# Side-chain substitutions in a minibinder against a halobacterial DUF5615 protein

The target is a DUF5615 domain-containing protein from Halobacteria, and the binder is a helical miniprotein of 91 residues.

Target sequence: MQILADTNVPDEYVSALRGDGHTVVYSRDITQLGPEASDAAITEYAESEGYAILSTDVSDFSERDATVPILVAPQDMSGGDVRAAVARLAALPFDPAETEPIWLTGL

Starting binder sequence: SIIDDLLNAIRKYVKKHGKKNPKLKREFDRVLGNRKLGQKLLDAWRSADTVEDSYYALEAQAKKEGFSPSFTSQLALIILFVEAAIAAANQ

Folding the sequences together gives this model.
Amino acid sequence: MQILADTNVPDEYVSALRGDGHTVVYSRDITQLGPEASDAAITEYAESEGYAILSTDVSDFSERDATVPILVAPQDMSGGDVRAAVARLAALPFDPAETEPIWLTGL
Amino acid sequence: SIIDDLLNAIRKYVKKHGKKNPKLKREFDRVLGNRKLGQKLLDAWRSADTVEDSYYALEAQAKKEGFSPSFTSQLALIILFVEAAIAAANQ
Repeated sequence: MQILADTNVPDEYVSALRGDGHTVVYSRDITQLGPEASDAAITEYAESEGYAILSTDVSDFSERDATVPILVAPQDMSGGDVRAAVARLAALPFDPAETEPIWLTGL
Repeated sequence: SIIDDLLNAIRKYVKKHGKKNPKLKREFDRVLGNRKLGQKLLDAWRSADTVEDSYYALEAQAKKEGFSPSFTSQLALIILFVEAAIAAANQ
């Protein structure tokens, strides 16, 4: 899975997801975006490049009409919990971009 | 039992996330209030040998019961979580 991580995503989550072979990039490290990019700019970039968005706060993306998956991992999760939840999501044949934002807690 | 574990996981999910999605919360509350309905959905999932076919069986049953696609996808994730937890406990 190709994942664009919002600025506040813990390094532990990114490391765990990379360990499972996902492509994970922070939005702040994207030349077109940078560290001060708006949520709208992040969403538009994710849509143009085919990234799922990873955030720690649903309020940043919950009301957007995005065409990419929005994954919410609150900061109280472990990297292992995030890794396991994304693996379960990837095993299902539904298109997560056609559902509401997905909270990864208890998944 | 697996149905008890599923219902407990659903309660936790609704407690943590239900305020943000009241339509989905209502659908899960319908299951929490009707154990036989929960068992029917779980039986549909468990009727197949692959995760893909289990999802399609669950989808078909959930549609018959009037549940949304978002309910089906969230329930499938919760079932996978419960099954993984049971497998880990048996090692």

On the target, the site includes a largely nonpolar stretch formed by Leu89, Ala91, Leu92, Pro93 and Phe94, with Arg88 alongside. Binder helices 3, 4 and 5 cover this stretch, while helix 1 reaches the target's loop residues Asp76, Trp103 and Thr105.

All complexes here are computer models, so both the structures and the binding outcomes are predictions rather than measurements. Each variant is made from the best design so far and compared with it.

## 1. L77S

L77S, in helix 5, is predicted to destabilize the complex severely. Leu77 lies against target Arg88, Leu89 and Leu92, whereas the serine variant cannot be placed reliably. A small polar group is probably a poor replacement in these mostly hydrophobic surroundings.

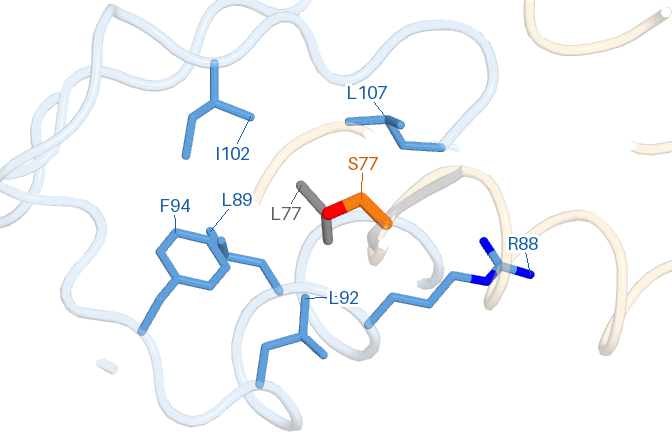
L77S laid onto the earlier pose, with the old side chain gray, the new one orange and target residues, including Arg88, Leu89 and Leu92, blue. The close-ups each come from a single predicted structure, whose polar contacts are dashed; the text goes by what most predictions agree on, which may be fewer bonds.

## 2. Y56L

With Y56L in helix 4, predicted affinity is far lower. Tyr56 rests on target Pro93, and with leucine the model finds no dependable binding mode. Aromatic rings stack well on proline, an interaction that leucine may fail to reproduce.

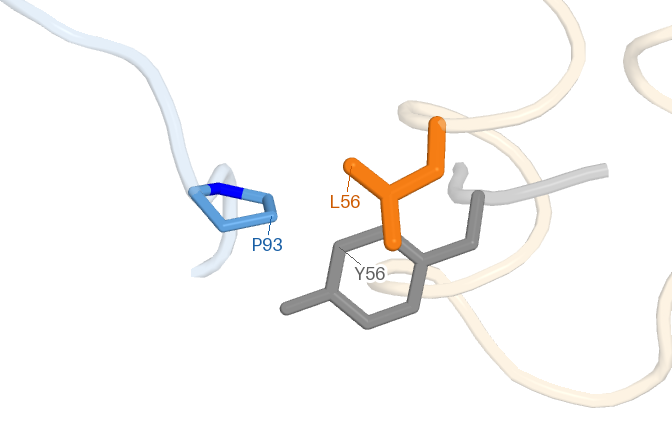
Y56L beside target Pro93.

## 3. F81G

F81G, in helix 5, leaves the ranking about the same. Phe81 contacts target Arg88 and Leu107, while glycine only grazes Arg88, so the ring appears to contribute little overall. The substitution is not kept.

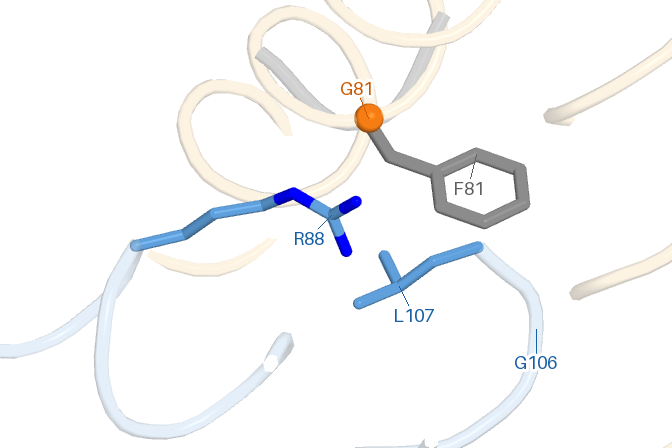
F81G with target Arg88, Gly106 and Leu107.

## 4. Y13F

The helix 1 variant Y13F is predicted to bind far more tightly and becomes the best design so far. Tyr13 has no persistent target contact, but Phe13 packs against target Trp103. That tryptophan also gains a hydrogen bond from binder His17 and contact with binder Leu24, while losing binder Lys20. Removing the hydroxyl plausibly lets the ring settle beside the indole without burying a polar group.

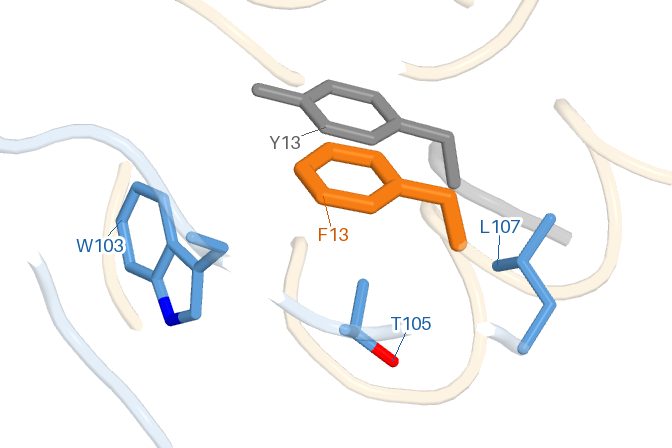
Y13F with target Trp103, Thr105 and Leu107.

## 5. N21D

The modelled interface improves with N21D, in the loop after helix 1, and the substitution is carried forward. Asn21 hydrogen-bonds to target Glu100 and touches target Trp103. Asp21 keeps that packing but moves its hydrogen bond to Trp103, which regains binder Lys20 and loses binder Leu24 and the His17 hydrogen bond. A carboxylate is a strong acceptor, which may outweigh repulsion from nearby Glu100.

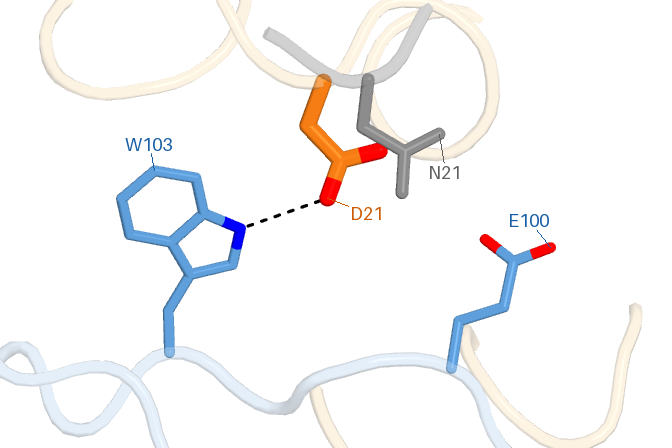
N21D with target Glu100 and Trp103.

## 6. Y55A

Y55A, in helix 4, ranks worse. Tyr55 spans target Leu92, Pro93 and Phe94, but alanine no longer reaches Leu92. Binder Glu59 and Thr72 now touch Phe94, apparently without making up for the ring's broad surface.

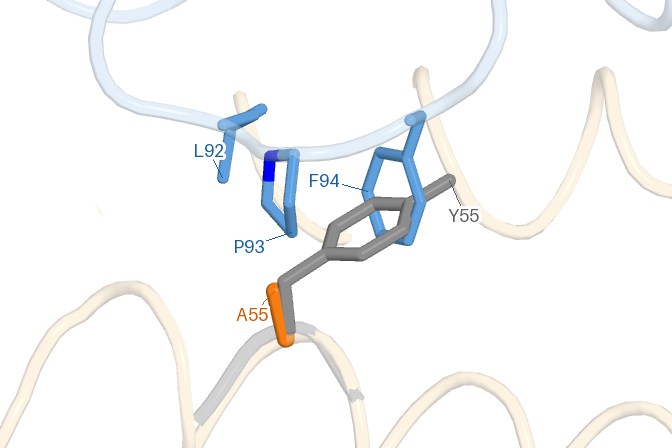
Y55A with target Leu92, Pro93 and Phe94.

## 7. H17S

Predicted affinity falls sharply with H17S in helix 1. His17 lies against target Trp103 and hydrogen-bonds to target Thr105. Serine keeps only the Trp103 contact, probably because it is too short to supply the hydrogen bond.

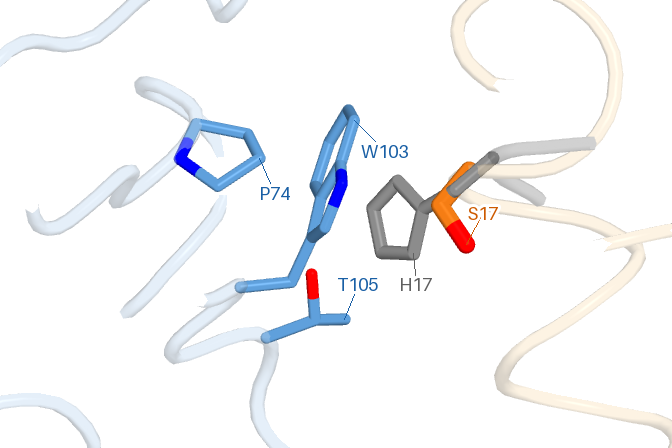
H17S with target Pro74, Trp103 and Thr105.

## 8. S70Y

S70Y, in helix 5, makes the modelled interface deteriorate greatly. Ser70 hydrogen-bonds to the backbone of target Glu100, whereas tyrosine merely leans on that residue. Binder Ser73 also loses target Phe94, suggesting that the bulky ring hinders close approach of the helix.

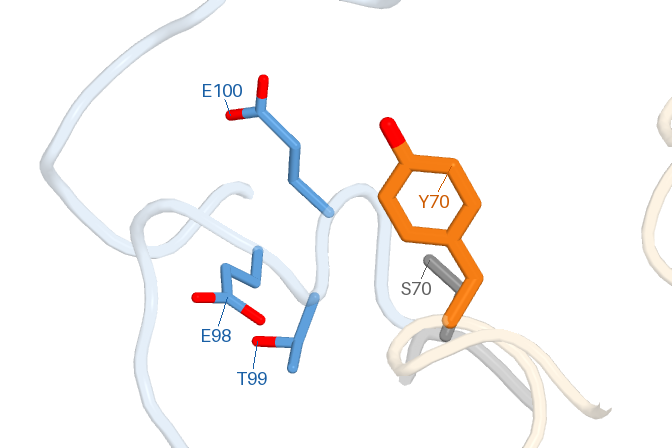
S70Y with target Glu98, Thr99 and Glu100.

## 9. L80Y

L80Y, further along helix 5, ranks far worse. Leu80 sits against target Arg88 and Leu92, and the tyrosine variant has no trustworthy docked arrangement. Its larger, polar-tipped side chain may not fit there.

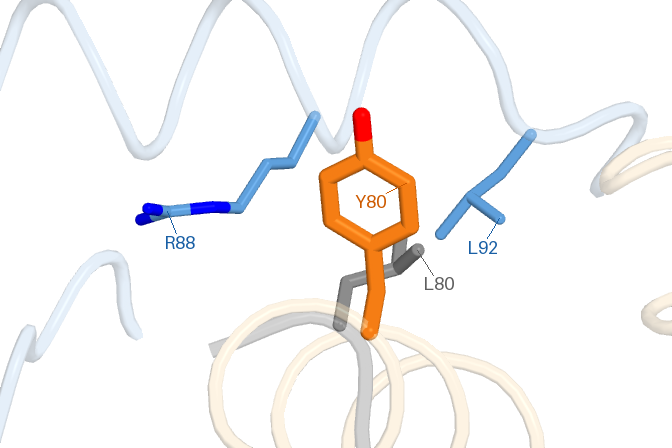
L80Y laid onto the earlier pose, with target Arg88 and Leu92.

## 10. Y55K

The Y55K variant is predicted to bind far more weakly. Lysine gives up the tyrosine's contacts with target Leu92, Pro93 and Phe94 and only brushes target Asp95. The binder shifts, gaining a salt bridge from its Lys20 to target Asp76, but its Trp45 and Val51 leave target Leu92 and Ala91. A charge seems to suit this nonpolar patch even less than truncation to alanine does.

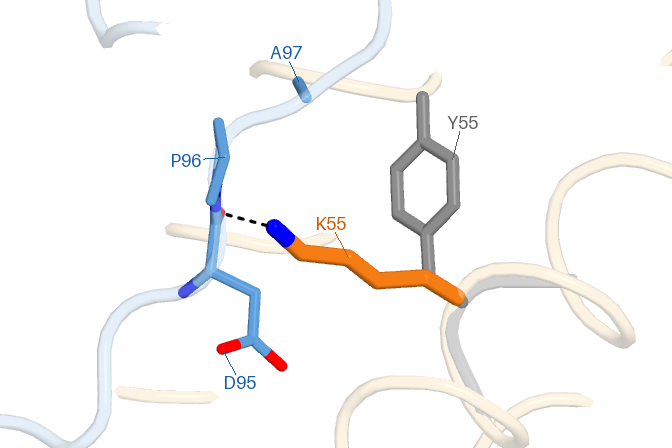
Y55K with the old binder laid onto the new pose, near target Asp95, Pro96 and Ala97.

## 11. L77A

L77A is predicted to destabilize the complex strongly. In the best design so far, Leu77 contacts target Arg88, Leu89 and Leu104; alanine touches only target Leu107. Together with L77S, this suggests that the position needs hydrophobic bulk, since a small side chain fares badly whether polar or not.

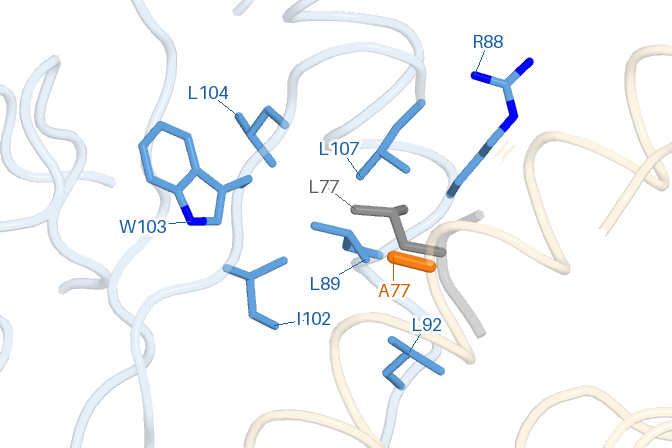
L77A among target residues including Arg88, Leu89, Leu104 and Leu107.

## 12. L80F

Predicted affinity is lower with L80F. Phenylalanine touches target Arg88 and Leu92 just as leucine does, so the contacts do not explain the loss. Both aromatic replacements may have the wrong shape, with tyrosine's hydroxyl adding a further cost.

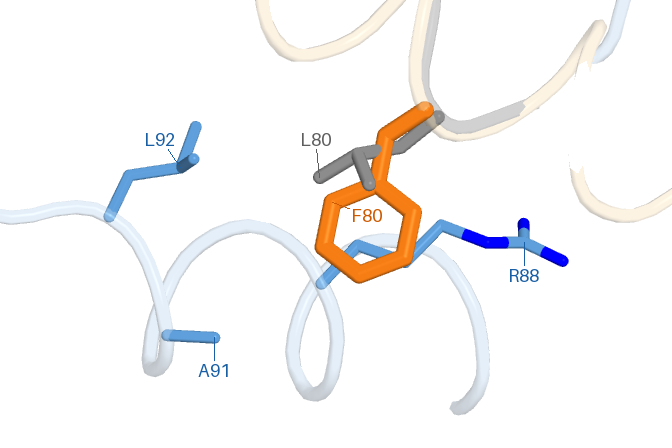
L80F with target Arg88, Ala91 and Leu92.

## 13. H17M

H17M ranks worse. Methionine preserves packing against target Trp103 but loses the hydrogen bond to target Thr105, and binder Tyr55 and Leu77 lose target Leu92 and Leu104, respectively. Its greater nonpolar surface may explain why it costs less than serine.

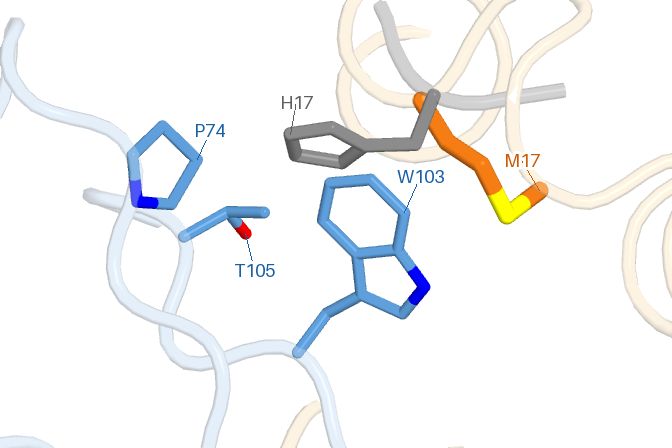
H17M with target Pro74, Trp103 and Thr105.

## 14. H17F

With H17F, the binder is predicted to bind much more weakly. Phenylalanine touches target Pro74, Trp103 and Thr105, but cannot make histidine's hydrogen bond to Thr105. All three replacements lack that bond, suggesting that it matters more than added packing.

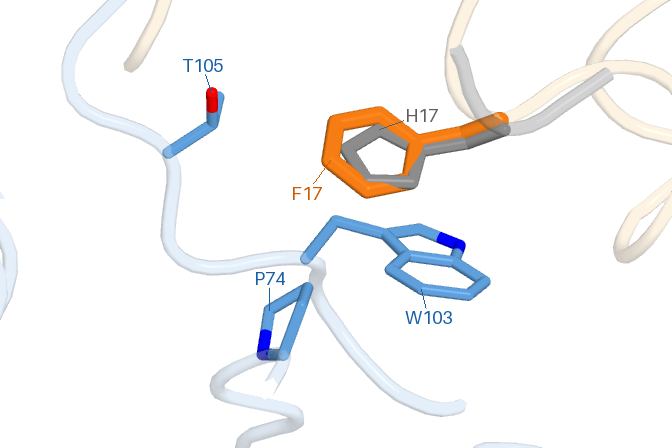
H17F with target Pro74, Trp103 and Thr105.

## 15. S73V

S73V, in helix 5, is predicted to stabilize the complex and is kept. Valine retains serine's contact with target Phe94 and adds target Ile102, while binder Leu77 trades target Leu104 for Leu92. A compact nonpolar side chain probably matches these hydrophobic neighbours better than a hydroxyl does.

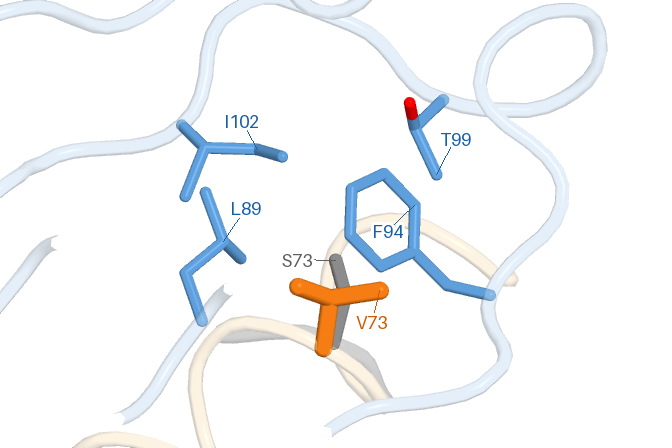
S73V with target Leu89, Phe94, Thr99 and Ile102.

## 16. Q74R

The modelled interface deteriorates sharply with Q74R in helix 5. Arginine, like glutamine, packs against target Trp103 and hydrogen-bonds to its backbone. The losses lie elsewhere: binder Phe13 leaves target Trp103 and Thr105, and binder Lys16 loses its salt bridge to target Asp76. The longer, charged side chain may disturb the seating of helix 1.

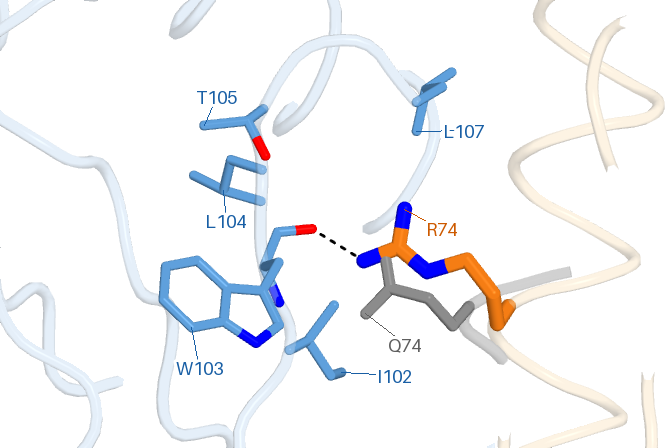
Q74R with target residues including Ile102, Trp103 and Thr105.

## 17. F81L

Predicted affinity is essentially unchanged by F81L, and Phe81 stays. Leucine keeps the contacts with target Arg88 and Leu107 and adds target Gly106, while binder Phe13 loses target Thr105. As with glycine, the position appears tolerant.

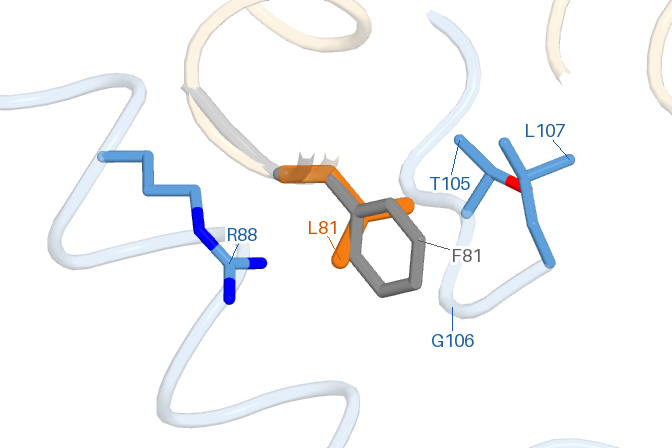
F81L with target Arg88, Thr105, Gly106 and Leu107.

## The resulting design

The best design overall carries Y13F+N21D+S73V. It ranks far better than the start, and its interface is predicted with confidence.

Final binder sequence: SIIDDLLNAIRKFVKKHGKKDPKLKREFDRVLGNRKLGQKLLDAWRSADTVEDSYYALEAQAKKEGFSPSFTVQLALIILFVEAAIAAANQ

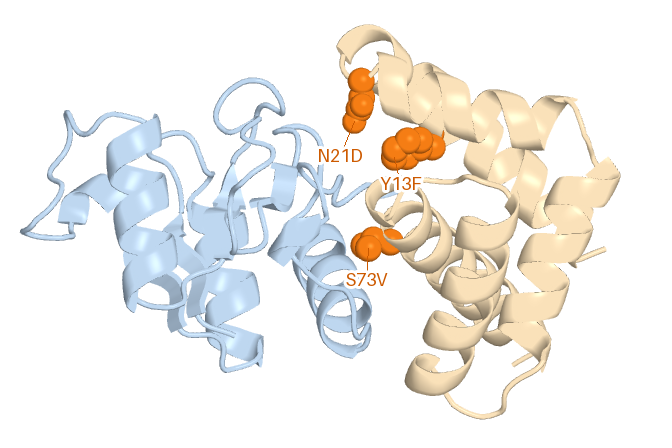
The final complex, with the target pale blue, the binder pale orange and the side chains of Y13F+N21D+S73V as orange spheres.

## What this target wants from a binder

The predictions favor well-fitted nonpolar side chains over the target surface from Arg88 to Phe94 and at neighbouring Ile102. On the binder, that means valine at 73, leucines at 77 and 80, and tyrosine rings at 55 and 56 against target Pro93.

Around target Trp103, they favor packing combined with specific hydrogen bonds. Binder Phe13 supplies a nonpolar ring, Asp21 and Gln74 bond to the tryptophan, His17 bonds to target Thr105, and the small Ser70 bonds to the backbone of target Glu100.

The models disfavor shrinking binder Leu77, replacing the rings at 55 or 56, placing aromatic bulk at 70 or 80, introducing a long positive side chain at 55 or 74, and giving up the hydrogen bond at 17. Binder position 81 touches the target yet accepts glycine or leucine with little predicted effect, so contact alone does not show that a residue carries the interface.